# Reading a Binder's Interface, Change by Change

Target: a cupin domain-containing protein from an unclassified Sulfurimonas.

Target sequence: MKIYTFLEAPHFGERVVVEKMLETPFSKEIRICMAKGNIMRGHTAPGPITIMVLEGCVTLTSNGDAADLECGEMVCFDAHVPHSLEARTKSIIRLTLSKGDALKRVIDLVKTDGVLGKSVV

Starting binder sequence: GAEAIRNRLRAMERQIQAMKSRRLDMAIEVLRAEDPGEAERALADVEAEWREVGRQYLALEEELENQ

A model of the two together, with the target as the first chain:
Amino acid sequence: MKIYTFLEAPHFGERVVVEKMLETPFSKEIRICMAKGNIMRGHTAPGPITIMVLEGCVTLTSNGDAADLECGEMVCFDAHVPHSLEARTKSIIRLTLSKGDALKRVIDLVKTDGVLGKSVV
Amino acid sequence: GAEAIRNRLRAMERQIQAMKSRRLDMAIEVLRAEDPGEAERALADVEAEWREVGRQYLALEEELENQ
């Protein structure tokens, strides 16, 4: 058994600090350290994610909606949903990137692309 | 025949699954980049390749169903 501690020895700077803390069979687990005022501009991920605030407060923006997330709060996004973060206070965040079933995921995506692709003909 | 098609589908599935970790690692590099343009283009290229293999898989699976 190995214990990972997201709140120990955080690193903060002029830009967001992103560290891979561990990889599990189902996820990559990332610590994001944001000094007050740091911004992670609009990003998408190739798979589903969760964003959980472990310490501090961030403003999350996605598709025109905005919400403040505080310690203990979490949001989930499907793959390719854009989102941005701005730290209102010094913050430590756990980002979980789901590995998911890559075959099922790509087949679902290709079927959606096929529907959209017909409009180009 | 059908068994040859199934073997190809298994190989394509392995390829698709192997690209999963690479795609996720590249997404982490986009988050880390001061100027993410190059990292974003690299991710987009791998995602386009991944989607293309997915299209080929779906087409071959449909061929198998017609056997």
């Amino acid at each position: 058994m190995k214990i990972y501690t997201f709140l120990e020895a955080p690193h903060f700077g002029e830009r967001v600090v992103v560290e891979k803390m561990l990889e599990t069979p189902f996820s990559k687990e990332i610590r994001i350290c944001m000094a007050k005022g740091n911004i992670m501009r609009g990003h998408t991920a190739p798979g589903p994610i969760t964003i959980m605030v472990l310490e501090g407060c961030v403003t999350l923006t996605s598709n025109g909606d905005a919400a403040d997330l505080e310690c203990g709060e979490m949001v989930c996004f499907d793959a390719h949903v854009p989102h941005s973060l701005e730290a209102r206070t010094k913050s430590i965040i756990r980002l979980t990137l789901s590995k998911g079933d890559a075959l099922k995921r790509v087949i679902d995506l290709v079927k959606t692309d096929g529907v959209l692709g017909k409009s180009v003909v | 025949g059908a068994e040859a098609i199934r073997n190809r589908l298994r190989a394509m599935e392995r390829q698709i699954q192997a690209m999963k970790s690479r795609r996720l690692d590249m997404a982490i590099e986009v988050l880390r980049a001061e100027d993410p343009g190059e990292a974003e283009r690299a991710l987009a290229d791998v995602e386009a390749e991944w989607r293309e293999v997915g299209r080929q898989y779906l087409a071959l699976e449909e061929e198998l169903e017609n056997q």

Every structure and outcome here is computed, not measured: the effects are judged at the binding interface of predicted models.

## Step 1

Q: True or false: the Leu24Val, Arg32His, Arg51Phe variant binds the target less tightly than the current lead, which is the starting design?

A: True, it is predicted to bind less tightly. In the lead, Leu24 and Arg32 sit on the binder's helix 1, Leu24 against the target's Lys28, Pro46, Leu97 and Lys99, and Arg32 against its Val18. Arg51, on helix 2, lies against the target's Leu109. The variant's model gives no reliable placement, so its new contacts can't be read. Valine is smaller than leucine and may fill the Leu24 site less well, but the three changes can't be separated. The starting design stays the lead.

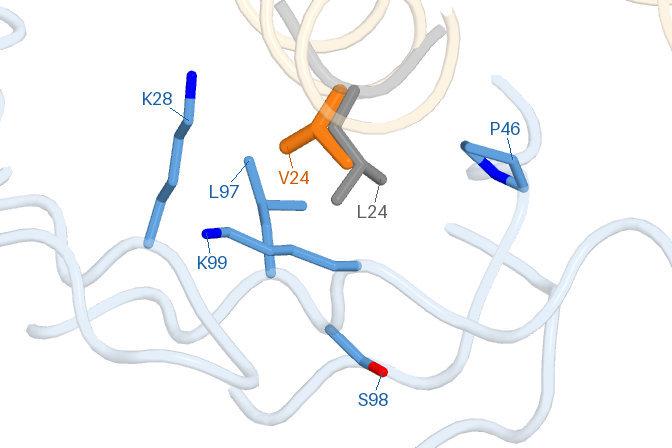
Close-up of Leu24Val, with the old side chain gray, the new one orange, and the target's Lys28, Pro46, Leu97, Ser98 and Lys99 blue. These views use one predicted model apiece and draw its polar contacts as dashes; a bond that most other predictions lack is treated as absent in the text.

## Step 2

Q: My supervisor asked me to check this, so I would be grateful for your help: is the Gln17Asn, Leu31Gly, Glu47Asp version a better binder than the current lead?

A: No, it is predicted to be a poorer binder. On helix 1, the lead's Gln17 hydrogen-bonds to the target's Asp101 and to the backbone of its Ala102, while Leu31 rests on the target's Val18, Met40 and His43. Glu47, on helix 2, makes only slight contact with the target's Pro46 and His80. The variant's own pose is too uncertain to interpret. Glycine has no side chain to cover what Leu31 covers, which probably hurts. The lead is unchanged.

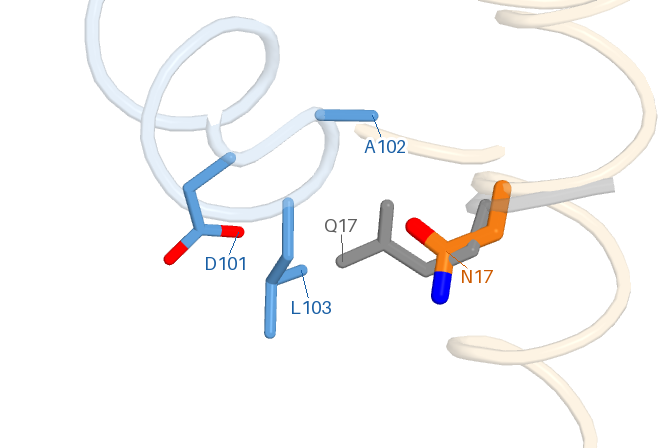
Close-up of Gln17Asn, the variant laid onto the earlier design's pose, with the target's Asp101, Ala102 and Leu103.

## Step 3

Q: Does the Leu31Phe, Ala33Val, Leu58Met variant outperform the current lead at binding?

A: No, it is expected to underperform. Leu31 is the helix 1 residue touching the target's Val18, Met40 and His43. Ala33, in the loop between helices, has no lasting contact, and Leu58, on helix 2, lies against the target's Lys111. Again the model offers no dependable pose. Phenylalanine is bulkier than leucine and may not fit the same space, though the other two changes could share the blame. The lead stays.

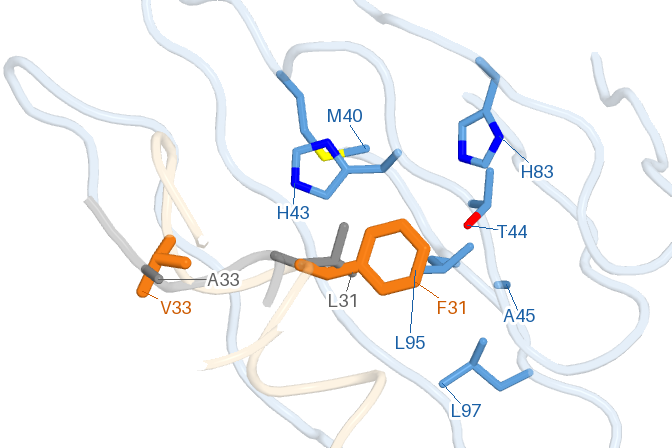
Close-up of Leu31Phe and Ala33Val, with the target's Met40, His43, Thr44, Ala45, His83, Leu95 and Leu97.

## Step 4

Q: True or false: the Lys20Gly, Val30Ile, Arg32Asp variant binds the target less tightly than the current lead?

A: False; it is predicted to bind far more tightly. All three positions are on helix 1. Lys20 gives up its contacts with the target's Lys99, Ala102 and the backbone of Gly100, and Gly20 just grazes Ala102. Ile30 now rests on the target's His43, which Val30 only brushed. Asp32 still covers Val18, adds contact with Val16, and its side chain hydrogen-bonds to Val18's backbone; its own backbone hydrogen-bonds to the target's Arg15. An acidic residue plausibly suits a spot near Arg15 better than an arginine does, but the gain belongs to the trio. This variant becomes the current lead.

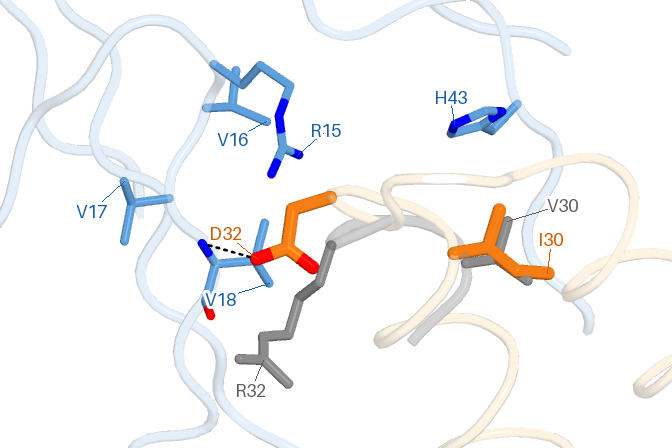
Close-up of Arg32Asp and Val30Ile, with the target's Arg15, Val16, Val17, Val18 and His43.

## Step 5

Q: My supervisor wants this one checked too: is the Gln17Glu, Arg23Gln, Val46Tyr version a better binder than the current lead?

A: Yes, it is predicted to be the better binder, by a clear margin. On helix 1, Glu17 loses Gln17's hydrogen bonds to the target's Asp101 and Ala102 and keeps only a faint touch on Ala102. Arg23 sits near the target's Arg105, like charge facing like; Gln23 instead hydrogen-bonds to Arg105 and rests on Pro46. Tyr46, on helix 2, makes no lasting contact, just as Val46 made none. Relieving the clash of charges at position 23 is a likely contributor, though no variant isolates it. This version is the new current lead.

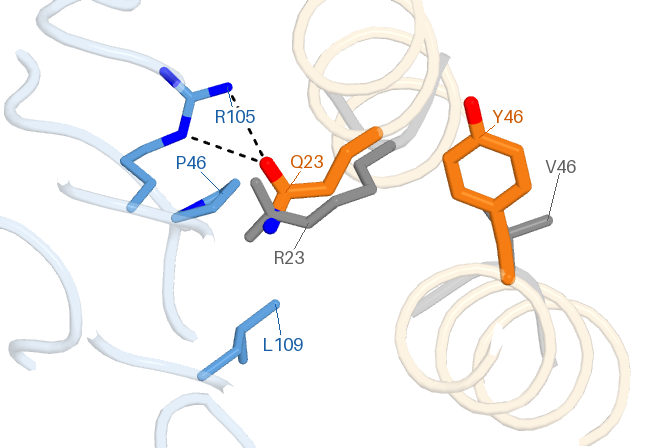
Close-up of Arg23Gln and Val46Tyr, with the target's Pro46, Arg105 and Leu109.

## Step 6

Q: Does the Gln23Ser, Leu31Ile, Arg55Leu variant outperform the current lead at binding?

A: No, it is predicted to underperform badly. On helix 1, Ser23 keeps the hydrogen bond to the target's Arg105 but loses contact with Pro46. Ile31 gains the target's Ile32 and gives up His43. On helix 2, Leu55 still covers the target's Val110 but, being uncharged, can't keep Arg55's salt bridge with Asp113. That lost charge pair probably matters, although unchanged Asp32 also loses contacts with Val16 and Val18. The lead stays.

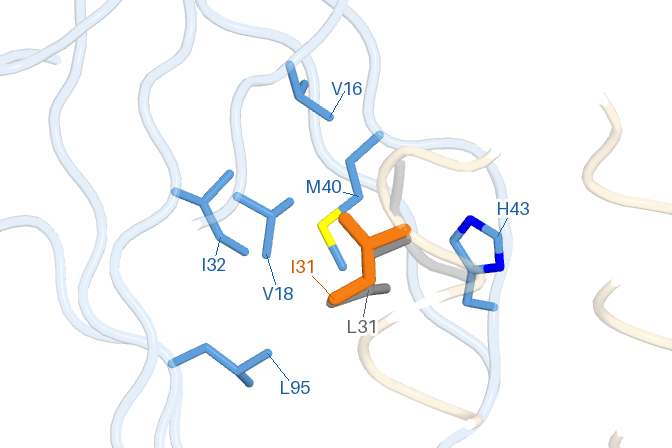
Close-up of Leu31Ile, with the target's Val16, Val18, Ile32, Met40, His43 and Leu95.

## Step 7

Q: True or false: the Glu34Lys, Tyr57Glu, Leu58Met variant binds the target less tightly than the current lead?

A: True, it is predicted to bind far less tightly. In the lead, Glu34, in the loop, lies against the target's Arg15. On helix 2, Tyr57 covers the target's Leu103, and Leu58 covers Ile107 and Val110. The variant has no trustworthy pose. Two changes look unfavorable on charge alone: a lysine beside Arg15, and a glutamate over greasy Leu103. The lead is kept.

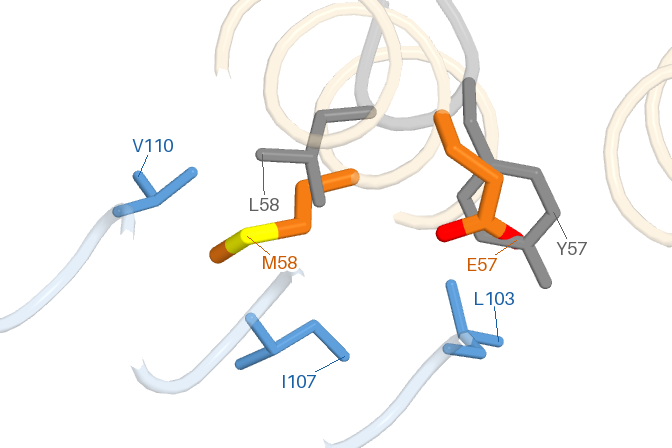
Close-up of Leu58Met and Tyr57Glu, with the target's Leu103, Ile107 and Val110.

## Step 8

Q: Could you help me check this for my supervisor: is the Ile28Ala, Trp50Ile, Arg51Glu version a better binder than the current lead?

A: No, it is modelled as a poorer binder. On helix 1, Ala28 only grazes the target's Ile30 and Leu97, which Ile28 covers firmly. On helix 2, Ile50 keeps Val106 but loses Trp50's contacts with the target's Ala102, Arg105 and Leu109. Arg51 forms a salt bridge with the target's Asp113; Glu51 puts a second negative charge there, a likely source of repulsion. The lead remains.

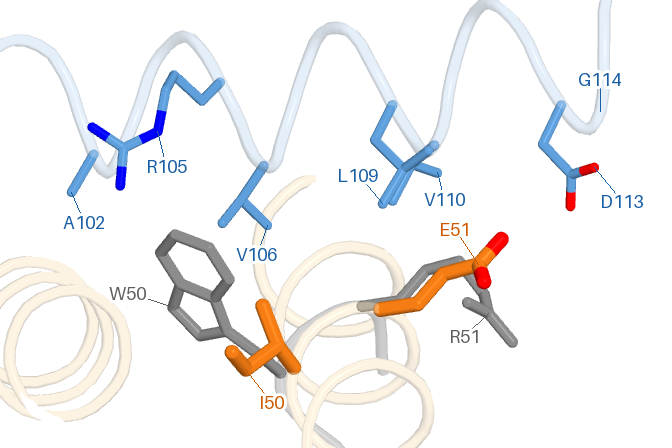
Close-up of Arg51Glu and Trp50Ile, with the target's Ala102, Arg105, Val106, Leu109, Val110, Asp113 and Gly114.

## Step 9

Q: Does the Glu17Tyr, Arg51His, Gly54Pro variant outperform the current lead at binding?

A: No, it is expected to underperform by a wide margin. Tyr17, on helix 1, gains contact with the target's Ala102 and Leu103. On helix 2, Pro54 gains Val106, Ile107 and Val110, but His51 loses the salt bridge with Asp113 and most of Arg51's packing. Trp50, though unchanged, lets go of the target's Ala102 and Arg105. Proline tends to disrupt a helix, which may explain part of the drop despite the added contacts. The lead stays.

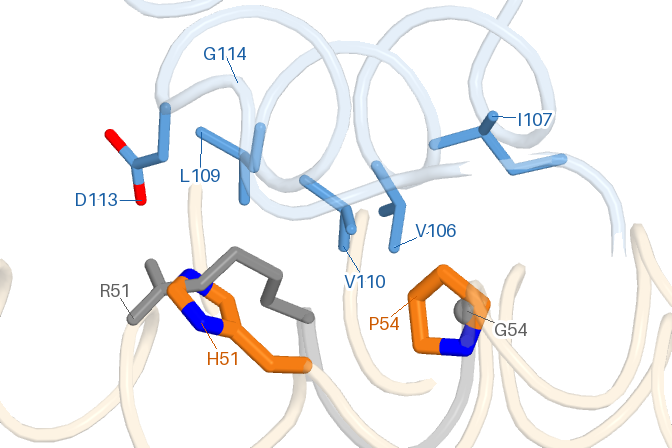
Close-up of Arg51His and Gly54Pro, with the target's Val106, Ile107, Leu109, Val110, Asp113 and Gly114.

## Step 10

Q: True or false: the Glu13Pro, Asp25Ser, Leu58Ile variant binds the target less tightly than the current lead?

A: True, the prediction is weaker binding. On helix 1, Pro13 drops Glu13's faint touch on the target's Leu103, and Ser25 hydrogen-bonds to the target's Lys28 where Asp25 forms a salt bridge. Ile58, on helix 2, keeps Leu58's contacts with Ile107 and Val110. Losing the negative charge opposite Lys28 is a plausible cost, but the changes came together. The lead is unchanged.

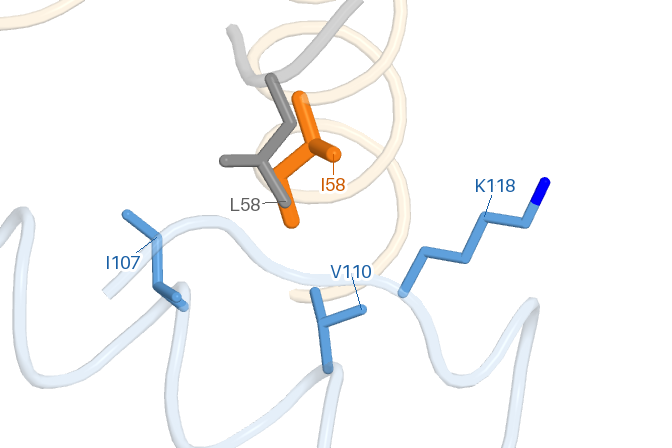
Close-up of Leu58Ile, with the target's Ile107, Val110 and Lys118.

## Step 11

Q: A check for my supervisor, with thanks: is the Glu17Asp, Trp50Tyr, Arg55Trp version a better binder than the current lead?

A: No, it is predicted to be a poorer one. Asp17, on helix 1, barely meets the target's Ala102, as Glu17 did. On helix 2, Tyr50 hydrogen-bonds to Ala102's backbone but loses packing on Ala102 and Arg105. Trp55 still covers Val110 and swaps Arg55's salt bridge with Asp113 for a hydrogen bond. Arg51 loses its salt bridge to Asp113 as well, so weaker charge pairing there may explain the decline. The lead stays.

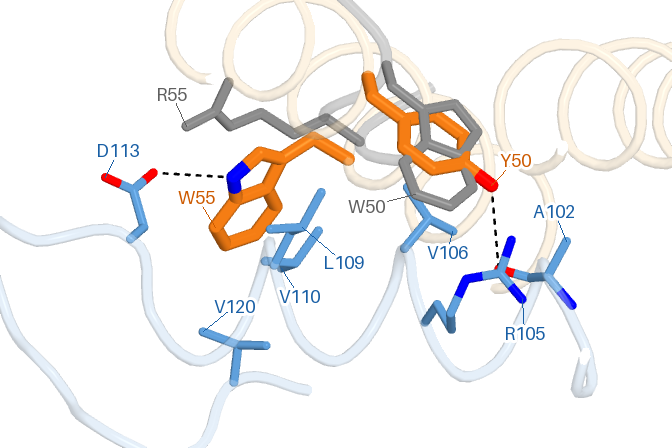
Close-up of Trp50Tyr and Arg55Trp, with the target's Ala102, Arg105, Val106, Leu109, Val110, Asp113 and Val120.

## Step 12

Q: Does the Leu24Val, Ala27Pro, Ile28Thr variant outperform the current lead at binding?

A: No, it is predicted to fall far short. All three positions are on helix 1. Leu24 lies against the target's Lys28, Pro46, Leu97, Lys99 and Arg105, Ala27 against Pro46, and Ile28 against Lys28, Ile30 and Leu97. The variant's pose can't be trusted, so the losses can't be traced. A proline within the helix and a more polar threonine over Ile30 and Leu97 both look unfavorable. The lead is retained.

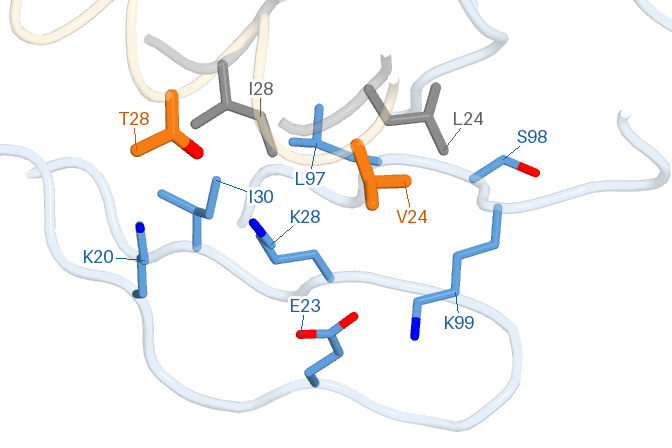
Close-up of Leu24Val and Ile28Thr, with the target's Lys20, Glu23, Lys28, Ile30, Leu97, Ser98 and Lys99.

## Step 13

Q: True or false: the Glu17Gln, Ala33Phe, Glu34Gln variant binds the target less tightly than the current lead?

A: True, it is modelled as binding less tightly. Gln17, on helix 1, regains hydrogen bonds to the target's Asp101 and Ala102's backbone. In the loop, Phe33 only brushes the target's Arg41, and Gln34 barely meets Arg15, which Glu34 covers. Asp32 also loses contacts with Val16 and Val18. Removing Glu34's negative charge beside Arg15 may outweigh the gains at position 17. The lead stays.

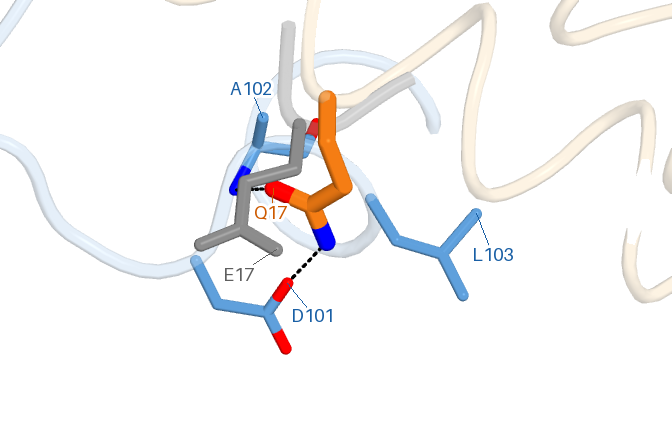
Close-up of Glu17Gln, with the target's Asp101, Ala102 and Leu103.

## Step 14

Q: My supervisor would like to know: is the Gln23Lys, Leu31Asn, Ala33Asp version a better binder than the current lead?

A: No, it is predicted to be a much poorer binder. On helix 1, Lys23 keeps Pro46 but loses the hydrogen bond to the target's Arg105. Asn31 keeps Val18 and Met40 and hydrogen-bonds to His43. Asp33, in the loop, has no lasting contact. A positive lysine near Arg105 and a polar asparagine on a largely greasy patch are both likely drawbacks. The lead remains.

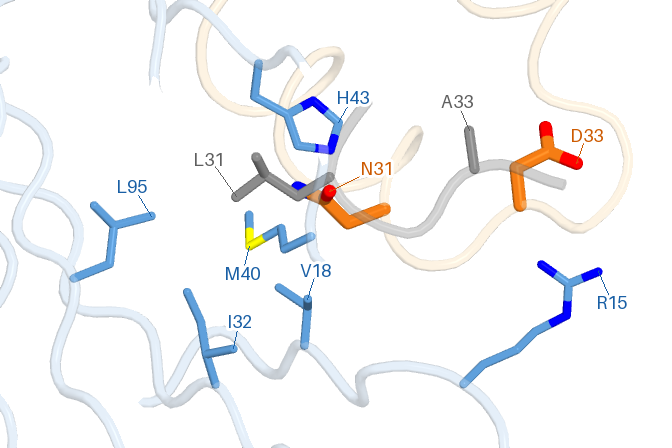
Close-up of Leu31Asn and Ala33Asp, with the target's Arg15, Val18, Ile32, Met40, His43 and Leu95.

## Step 15

Q: Does the Gln23Ser, Pro36Ala, Glu40Asp variant outperform the current lead at binding?

A: No, it is expected to underperform heavily. Ser23, on helix 1, keeps Pro46 but not the hydrogen bond to the target's Arg105. On helix 2, Ala36 hardly meets the target's Arg41, which Pro36 covers, while Asp40 keeps Glu40's salt bridge with Arg41. Serine is shorter than glutamine, which may explain the lost reach, but these contacts don't fully account for so large a drop. The lead stays.

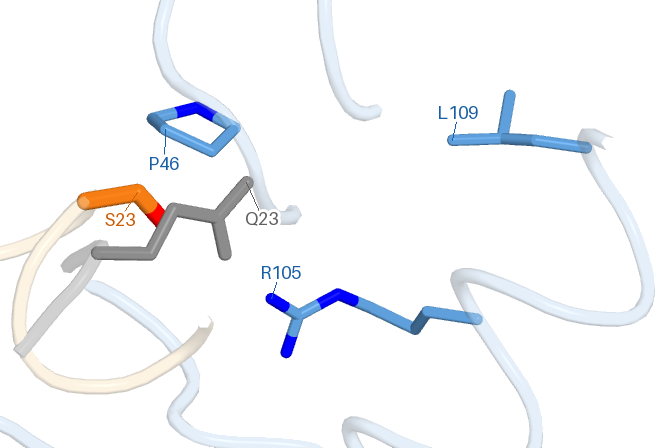
Close-up of Gln23Ser, with the target's Pro46, Arg105 and Leu109.

## Step 16

Q: True or false: the Leu24Phe, Glu40Lys, Arg51Met variant binds the target less tightly than the current lead?

A: True, weaker binding is predicted. Phe24, on helix 1, keeps every contact Leu24 made. On helix 2, Lys40 loses the salt bridge with the target's Arg41, and Met51 keeps Arg51's packing but not its salt bridge with Asp113. Two lost charge pairs are the likeliest reason. The lead is unchanged.

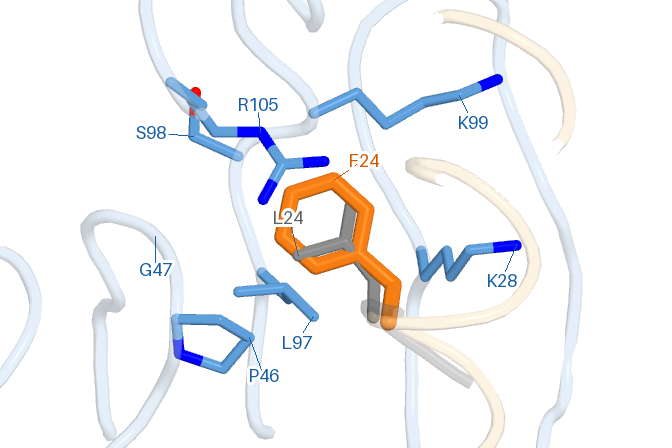
Close-up of Leu24Phe, with the target's Lys28, Pro46, Gly47, Leu97, Ser98, Lys99 and Arg105.

## The best design

The best design overall is the one from step 5, predicted to bind far better than the start. It carries Gln17Glu, Lys20Gly, Arg23Gln, Val30Ile, Arg32Asp and Val46Tyr.

Final binder sequence: GAEAIRNRLRAMERQIEAMGSRQLDMAIEILDAEDPGEAERALADYEAEWREVGRQYLALEEELENQ

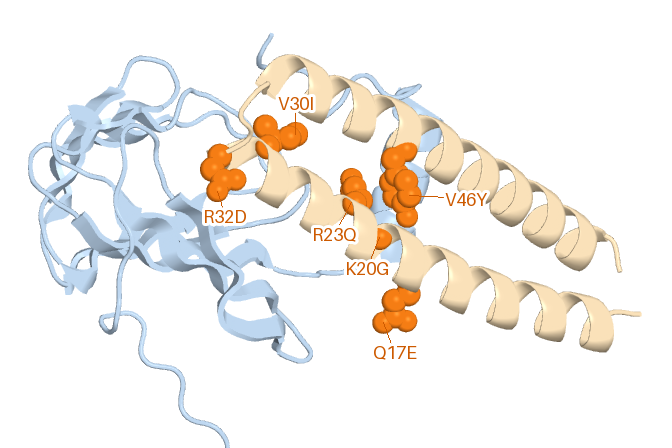
The whole final complex, target pale blue and binder pale orange, with the side chains that differ from the start as orange spheres.

## What this target wants from a binder

The changes came in threes, so these lessons are what the predictions favor, not proven single effects.

On helix 1, they favor greasy side chains at Leu24, Ile28 and Leu31, facing the target's Val18, Ile30, Met40 and Leu97. Every replacement tried there sits in a weaker variant, even Phe24, which keeps its contacts. Near the target's Arg105, a neutral, hydrogen-bonding Gln23 is favored over arginine, lysine or serine.

Acidic residues suit the target's basic spots: Asp25 by Lys28, Asp32 and Glu34 by Arg15, and Glu40 by Arg41. On helix 2, Arg51 and Arg55 pair with the target's Asp113, and no substitute at either position comes out ahead. Broad, aromatic Trp50 covers Ala102, Arg105, Val106 and Leu109, while Tyr57 and Leu58 cover Leu103, Ile107 and Val110.

Position 17 stays unclear: glutamate is in the best design, yet glutamine makes more contacts. Tyr46 touches nothing steadily, so its value is unknown.

What to avoid, on these predictions, is positive charge near Arg15, Arg41 or Arg105, negative charge near Asp113, and, more tentatively, proline inside either helix.